Designing a nanobody against a winged helix-turn-helix regulator

The target is a winged helix-turn-helix transcriptional regulator from a Clostridiales bacterium: MSDRKNKYGTNVLDKNEHIPQRQEGNAEPKMTPIRMINEVSRLFWEVAHERYPNDMMQNSYRLILIQLAIREGRSQLELAQSTHLKPPTISVTLQKMEADGLVVRYIDRDDMRTTRVYLTEKGRDFNRRVQSVIKAVDEIATSGMTEEETETLYKILSKIRQNLTEAKSQ

The starting binder is this nanobody, numbered sequentially rather than by an antibody scheme: QVQLVESGGGLVQAGGSLRLSCAASGSISSIDATGWYRQAPGKQRDFLAVIYSGGSTDYADSVKGRFTISRDNAKNTAYLQMNSLKVEDTAVYYCAALILGLGPDVYWGQGTQVTVSS

Co-folded model of the target and the binder:
């Protein structure tokens, strides 16, 4: 017997329709800020995927490409640390990215135990395409927002980020 | 659109110091990180330092202890303080503004020449 279904507000309350325990006019449960952030993030990526349905648009590729945009020639260890991806995930992802022609790996001349990762021209082209899609979807998502609304949103989200970052450090 | 203007380059004797500036304009609220890079003739562009919007920094091993990256948010300007300069530090120095969010986008300055003479 699997119980995976009951989170969707199964209408158990039908039995309670005749019971005065449910107060008239009670507001719907409000979406918490974190649940709303997660919903927006999911929708953003759904819209982005519709515009660029490419299997290489996976999260692990993006995280690695961001780090390589900061500094090419990072080692696999450095990439695992900066992306917070587990070592097996980094290893498999880099192998896939190399097979897709997005990166190349070289042994470090000064440390023969270290493999350094670089973008290919195809990898740079992929970054440009991904960024173009992200910008387009961001413009859709923020359509109709004023400069004041945008600034306020950044300020609010920054406070949430800071609170969560501090909680991690303790 | 982000535009970057580097300044502070020039000729300096070995052992000397320079402070490079990178003034940003345009859509600067979306910048996640600002970095400094350099390219000597015939060489690849090298990473030097990066400062993230949250204030954390990272440095290439070759410049740790000699170079310091900082940012003045009121002026939308990043700085690279370069001390104990060596002839090997001679290069064109570039700043870059990075919008890293959901995918990397990089805006480069035009570069400033630093020449270290013995």
């Amino acid at each position: 017997m699997s119980d995976r279904k009951n989170k969707y507000g199964t209408n158990v309350l039908d039995k309670n329709e005749h019971i005065p325990q449910r107060q008239e006019g009670n507001a719907e449960p409000k979406m918490t800020p974190i649940r709303m952030i997660n919903e927006v993030s999911r929708l953003f990526w759904e819209v982005a995927h519709e515009r660029y349905p490419n299997d290489m648009m996976q999260n692990s590729y993006r995280l690695i490409l961001i780090q390589l945009a900061i500094r090419e020639g990072r080692s696999q260890l450095e990439l695992a640390q900066s992306t917070h991806l587990k070592p097996p995930t980094i290893s498999v992802t880099l192998q896939k990215m190399e097979a897709d022609g997005l990166v190349v790996r070289y042994i470090d001349r000064d440390d023969m135990r270290t493999t350094r990762v670089y973008l290919t021209e195809k990898g740079r082209d992929f970054n440009r395409r991904v960024q173009s899609v992200i910008k387009a979807v961001d413009e859709i998502a923020t359509s109709g927002m004023t400069e004041e609304e945008t600034e306020t949103l950044y300020k609010i989200l920054s406070k949430i980020r800071q609170n969560l970052t501090e909680a991690k450090s303790q | 659109q982000v535009q970057l203007v580097e300044s502070g380059g020039g000729l300096v004797q070995a052992g000397g110091s320079l402070r490079l500036s990178c003034a940003a304009s345009g859509s600067i609220s979306s910048i996640d990180a600002t970095g400094w890079y350099r390219q000597a003739p015939g060489k690849q562009r090298d990473f030097l330092a990066v400062i993230y919007s949250g204030g954390s920094t990272d440095y290439a091993d070759s410049v740790k202890g000699r170079f310091t990256i900082s940012r003045d948010n009121a002026k939308n300007t990043a700085y690279l303080q370069m001390n104990s300069l060596k002839v090997e530090d001679t290069a064109v120095y570039y700043c870059a503004a990075l919008i890293l969010g959901l995918g990397p986008d990089v805006y480069w300055g035009q570069g400033t020449q630093v020449t270290v003479s013995s």

Every structure and outcome here is a computed prediction, with nothing measured in an assay.

What does D105K, in the binder's CDR3, do to the strength of the complex? It is predicted to weaken it. The substitution reverses a charge, but neither version settles reliably on the target, so contacts cannot tell us why. The starting sequence remains our template, the best design so far, on which each trial is built.

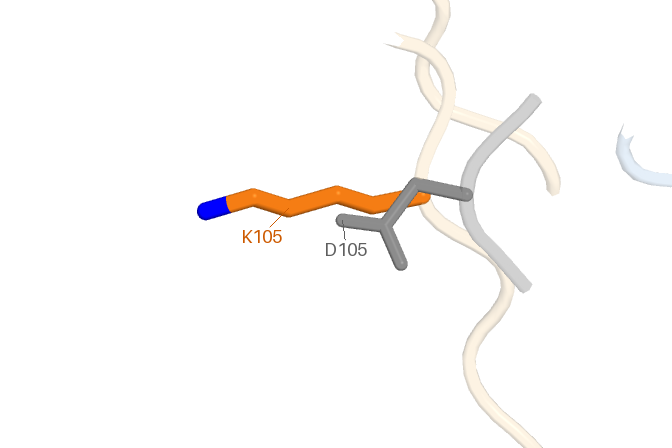
D105K, with the old binder laid onto the new pose and no target residue near enough to draw; in close-ups, old side chains are gray, new ones orange and target residues blue. Throughout, dashed lines are the polar contacts of just the one model drawn; some don't hold up in repeat predictions, and the text doesn't count them.

How does a binder with L98I, L100W and L102G together compare with the template? It probably underperforms. These CDR3 leucines gain a branch near the backbone, gain a large ring and lose the side chain, respectively. With both placements uncertain, we cannot blame any one substitution, and all are set aside.

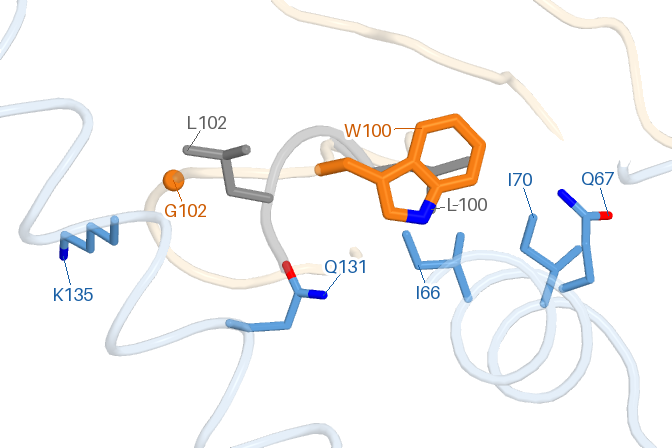
L102G and L100W, with the old binder laid onto the new pose, beside target I66, Q67, I70, Q131 and K135.

Does L102I alone improve recognition of the target? No, predicted recognition worsens. Isoleucine is as greasy as leucine but differently branched, so shape may matter here, although there are still no dependable contacts to check. Leucine stays.

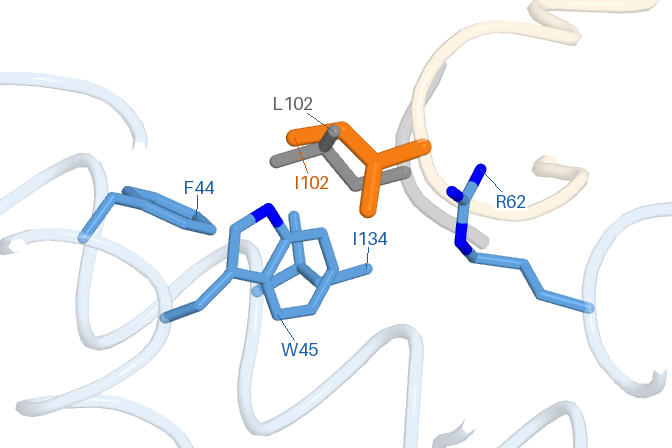
L102I beside target F44, W45, R62 and I134.

Might the L98F variant be expected to bind more poorly? No, it should bind better. The binder now takes a credible position, with the new CDR3 ring resting against I70 on a target helix. A broad, flat phenylalanine plausibly covers that hydrophobic side chain better than leucine can. This variant becomes the template.

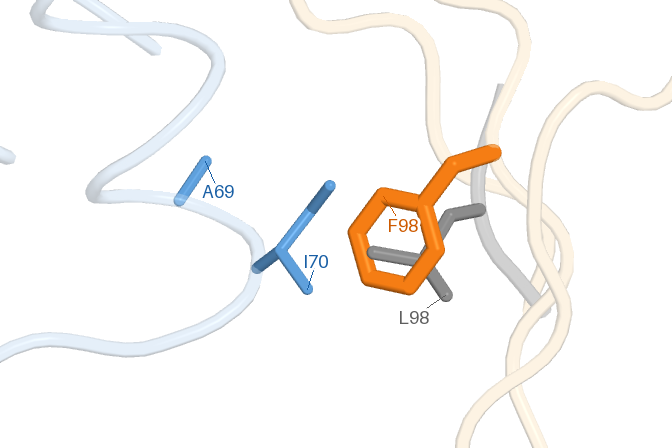
L98F beside target A69 and I70.

Would you keep the G103K variant or drop it? Drop it, since predicted binding suffers badly. This CDR3 glycine only grazes target R62, I66 and I134, and with lysine the binder no longer docks convincingly. A long, positive side chain may be both crowded by the isoleucines and repelled by the arginine.

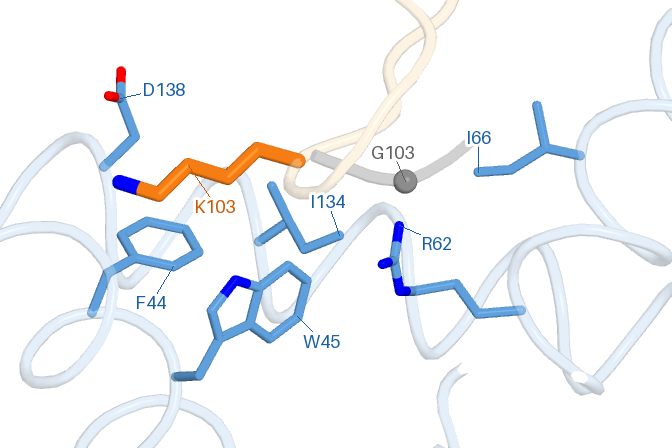
G103K laid onto the earlier design's pose, with target F44, W45, R62, I66, I134 and D138.

Does Y52T, in CDR2, tend to improve or spoil binding? In the prediction, it spoils it. The tyrosine hydrogen bonds to R74 in a target loop, whereas threonine keeps no consistent contact. Both carry a hydroxyl, but threonine is presumably too short to deliver it. We keep tyrosine.

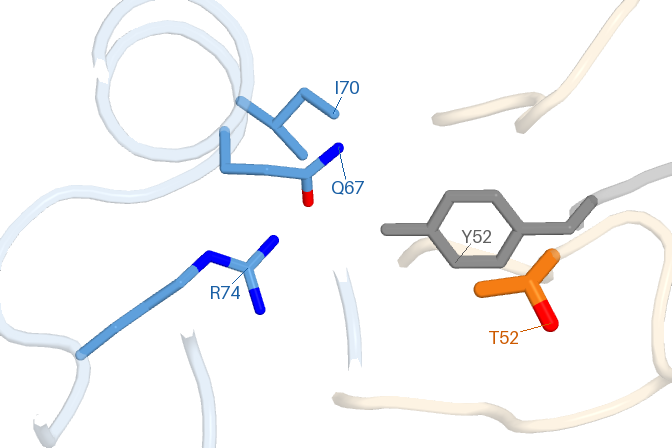
Y52T beside target Q67, I70 and R74.

What does S29T, in CDR1, do to the strength of the complex? Nothing notable is predicted. The serine's backbone hydrogen bonds to target R161, while threonine merely brushes that residue. This bond apparently contributes little, and the template is unchanged.

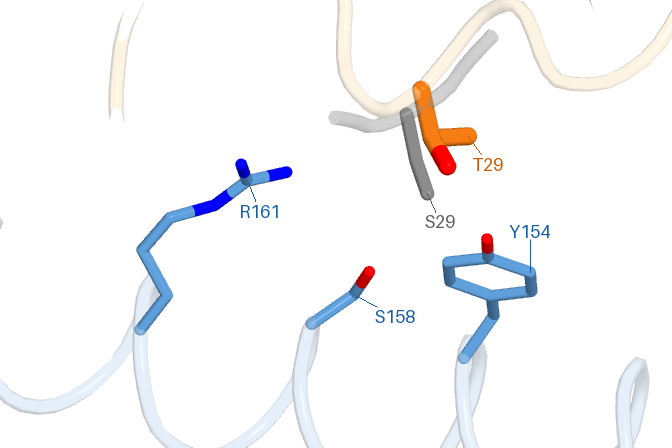
S29T beside target Y154, S158 and R161.

How does P104Y, in CDR3, compare with the template? It probably outperforms it. Proline lies against target I66 and N127. Tyrosine lies against I66, A69 and Q131, and preserves the backbone hydrogen bond to Q131. The larger ring likely covers the helical surface more fully.

There are costs elsewhere: binder L100 leaves target I66, binder D105 loses its salt bridge with target K135, and binder D58 approaches the like charge of target E78. The balance is still favorable, so Y104 joins the template.

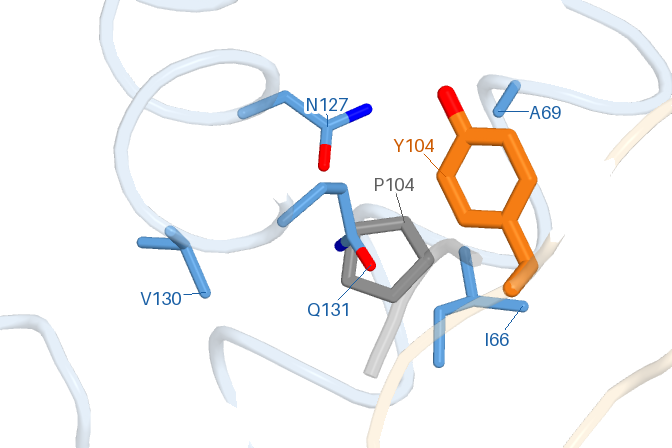
P104Y beside target I66, A69, N127, V130 and Q131.

Does going on to Y104W improve recognition? No, predicted recognition is about the same. Tryptophan keeps target I66 and A69, reaches L65, L119 and N127, and adds a backbone hydrogen bond to N127. Meanwhile binder Y52 loses its bond to target R74, and binder L100 moves from target I70 to I66. Gains and losses may simply cancel, and tyrosine stays.

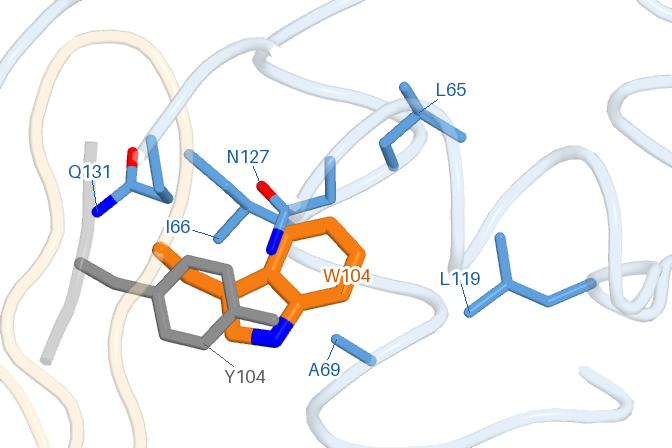
Y104W beside target L65, I66, A69, L119, N127 and Q131.

Might L100F, also in CDR3, be expected to bind more poorly? No, binding should be similar. Leucine contacts target I70, while phenylalanine spans both I66 and I70. Neighboring rings gain hydrophobic contacts too, but binder Y52 and Y59 lose hydrogen bonds to target R74 and R71. Again this looks like an even trade, and the template stands.

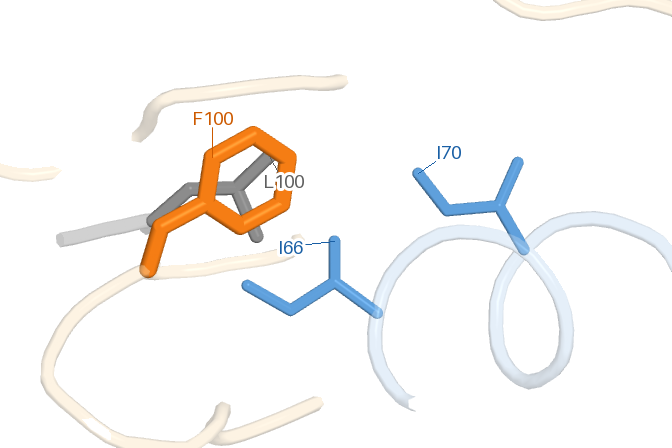
L100F beside target I66 and I70.

Would you keep or drop a CDR3 carrying I99F, L100W and G103D? Keep it, as predicted binding improves. Position 99 has no lasting target contact before or after. W100 spans target I66 and I70, where leucine reached only I70. D103 replaces glycine's glancing contacts with a hydrogen bond to target Q131 and close contact with Q131 and I134. Its short, acidic side chain may suit this spot near target R62 as lysine did not.

Elsewhere, binder F98 reaches target A69, and binder Y104 gains target L65 and a backbone bond to N127. Binder D58 moves clear of target E78, though backbone bonds from binder Y59 to target R71 and binder L102 to target R62 disappear. No substitution can claim the credit alone, and L100W also appeared in an earlier, losing combination. All three enter the template.

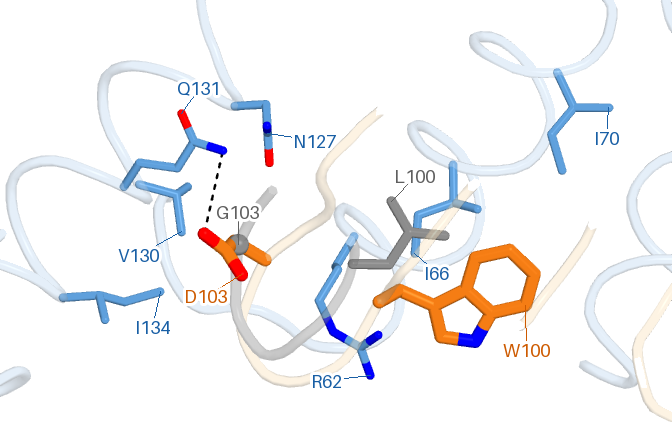
G103D and L100W beside target R62, I66, I70, N127, V130, Q131 and I134.

Does F98R tend to improve or spoil binding? It is predicted to spoil it severely. The phenylalanine sits against target A69 and I70, and with arginine the binder has no reliable placement. Putting a charge on that nonpolar patch is probably costly, so F98 stays.

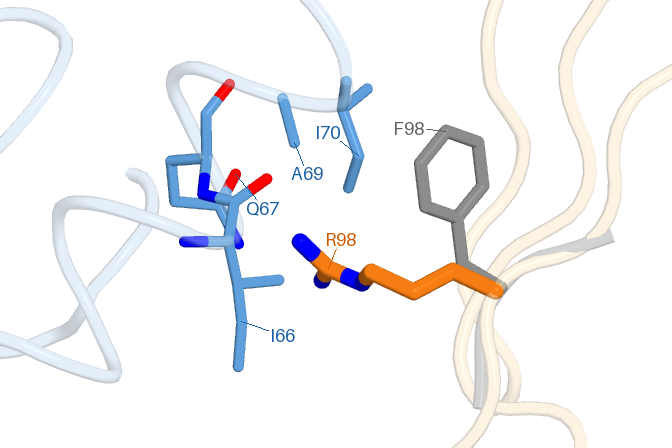
F98R laid onto the earlier design's pose, with target I66, Q67, A69 and I70.

What do A33F, Y52L and W100Y together do to the strength of the complex? They weaken it greatly in the prediction. In the template, A33 of CDR1 just grazes target I70, Y52 lies against Q67 and I70 while hydrogen bonding to Q67 and R74, and W100 covers I66 and I70. The variant cannot be placed with confidence. Crowding at 33, lost hydrogen bonds at 52 or a smaller ring at 100 could each contribute, and none is carried forward.

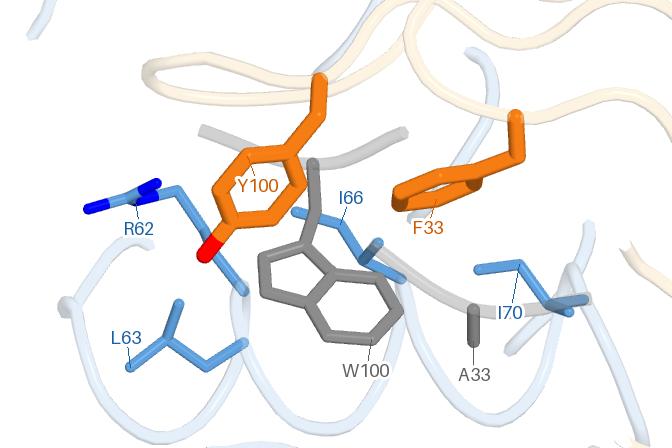
W100Y and A33F beside target R62, L63, I66 and I70.

How does V50Y, in CDR2, compare with the template? It probably falls far short. The compact valine fits against target I70, and tyrosine leaves the docking uncertain. With binder Y52, F98 and W100 already around that isoleucine, there may be no room for another ring. Valine remains.

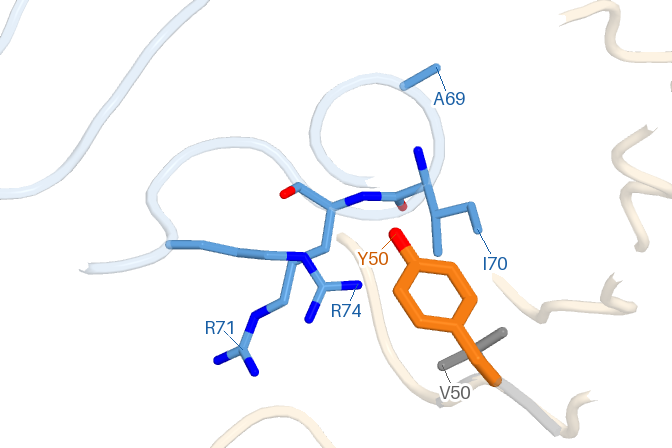
V50Y laid onto the earlier design's pose, with target A69, I70, R71 and R74.

Does Y59F, also in CDR2, improve recognition? No, predicted recognition is essentially unaffected. Tyrosine only skims target R71, while phenylalanine hydrogen bonds to it through the backbone, which needs no particular side chain. The hydroxyl seems dispensable, but removing it brings no clear gain, so the template stands.

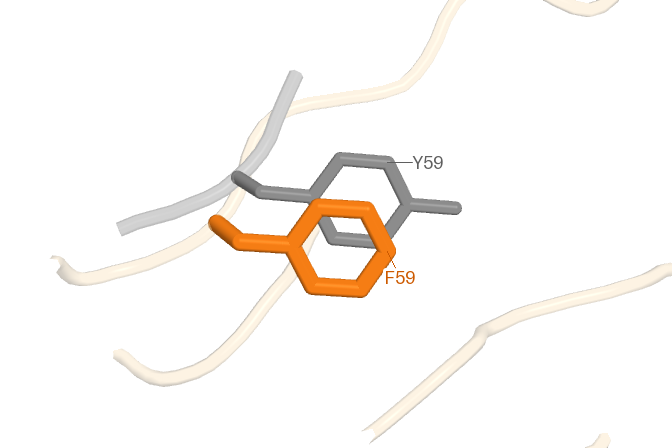
Y59F, with no target residue close enough to be drawn.

Might a variant with Y52K, F98M and D105E be expected to bind more poorly? Yes, much poorer binding is expected, and no trustworthy arrangement remains. Lysine replaces the tyrosine bonded to target Q67 and R74, perhaps setting like charges together. Methionine removes the ring against target A69 and I70, and glutamate lengthens the side chain that bonds to target Q131. We cannot separate these effects, and all three are discarded.

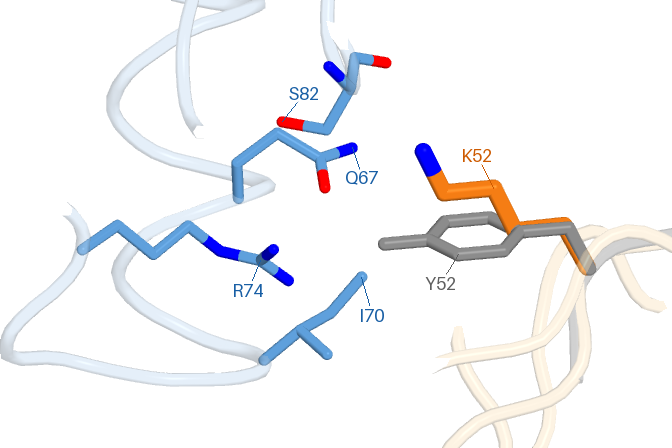
Y52K laid onto the earlier design's pose, with target Q67, I70, R74 and S82.

Would you keep the D105S variant or drop it? Drop it, because predicted binding suffers. The CDR3 aspartate hydrogen bonds to target Q131, while the shorter, neutral serine makes only faint contact with I66 and Q131. CDR3 gains some contacts elsewhere, but binder Y52 slips off target I70, binder D58 loses its salt bridge with target R74, and binder G101 loses its backbone bond to target R62. The aspartate may therefore help hold the whole binder in position.

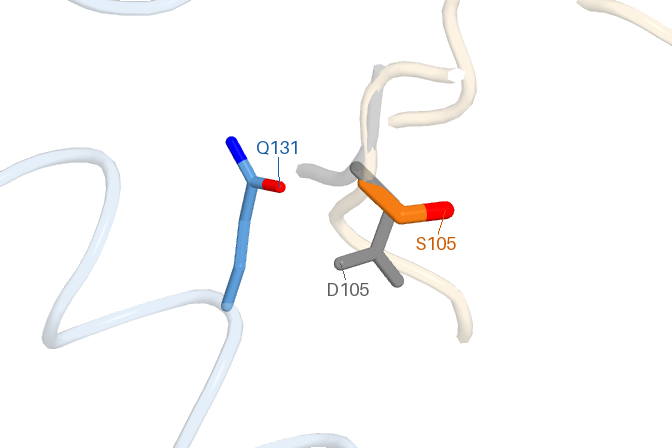
D105S, with the old binder laid onto the new pose, beside target Q131.

The best design overall carries L98F, I99F, L100W, G103D and P104Y, all in CDR3. It is predicted to bind far better than the start, although its modelled interface is only moderately certain.

Its sequence is: QVQLVESGGGLVQAGGSLRLSCAASGSISSIDATGWYRQAPGKQRDFLAVIYSGGSTDYADSVKGRFTISRDNAKNTAYLQMNSLKVEDTAVYYCAAFFWGLDYDVYWGQGTQVTVSS

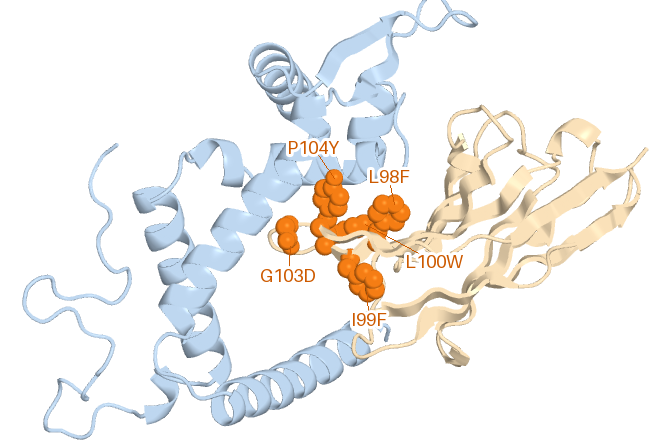
The whole final complex, with the target pale blue, the binder pale orange and the side chains that differ from the start as orange spheres.

So what does this target want from a binder? The predictions favor aromatic cover over its helical patch of L65, I66, A69 and I70. On the binder, that means phenylalanine at 98 and tyrosine or tryptophan at 104, each supported by a single substitution, with compact V50 alongside. W100 adds cover, though its separate benefit is unproven. Binder L102 meets another hydrophobic patch, formed by target F44, W45 and I134.

Around these patches, the predictions favor polar partners with the right reach: binder Y52 for target Q67 and R74, and binder D103 and D105 for target Q131. In the final model, binder D58 also forms salt bridges with target R71 and R74, and the backbone of binder G101 bonds to target R62. From the framework, Y37 bonds to the backbone of target I70 and F47 leans on target R71.

Conservative changes at binder positions 29 and 59 make little predicted difference. The predictions argue against positive side chains at 98, 103 and 105, a bulky ring at 50, shorter side chains at 52 and 105, and isoleucine in place of leucine at 102.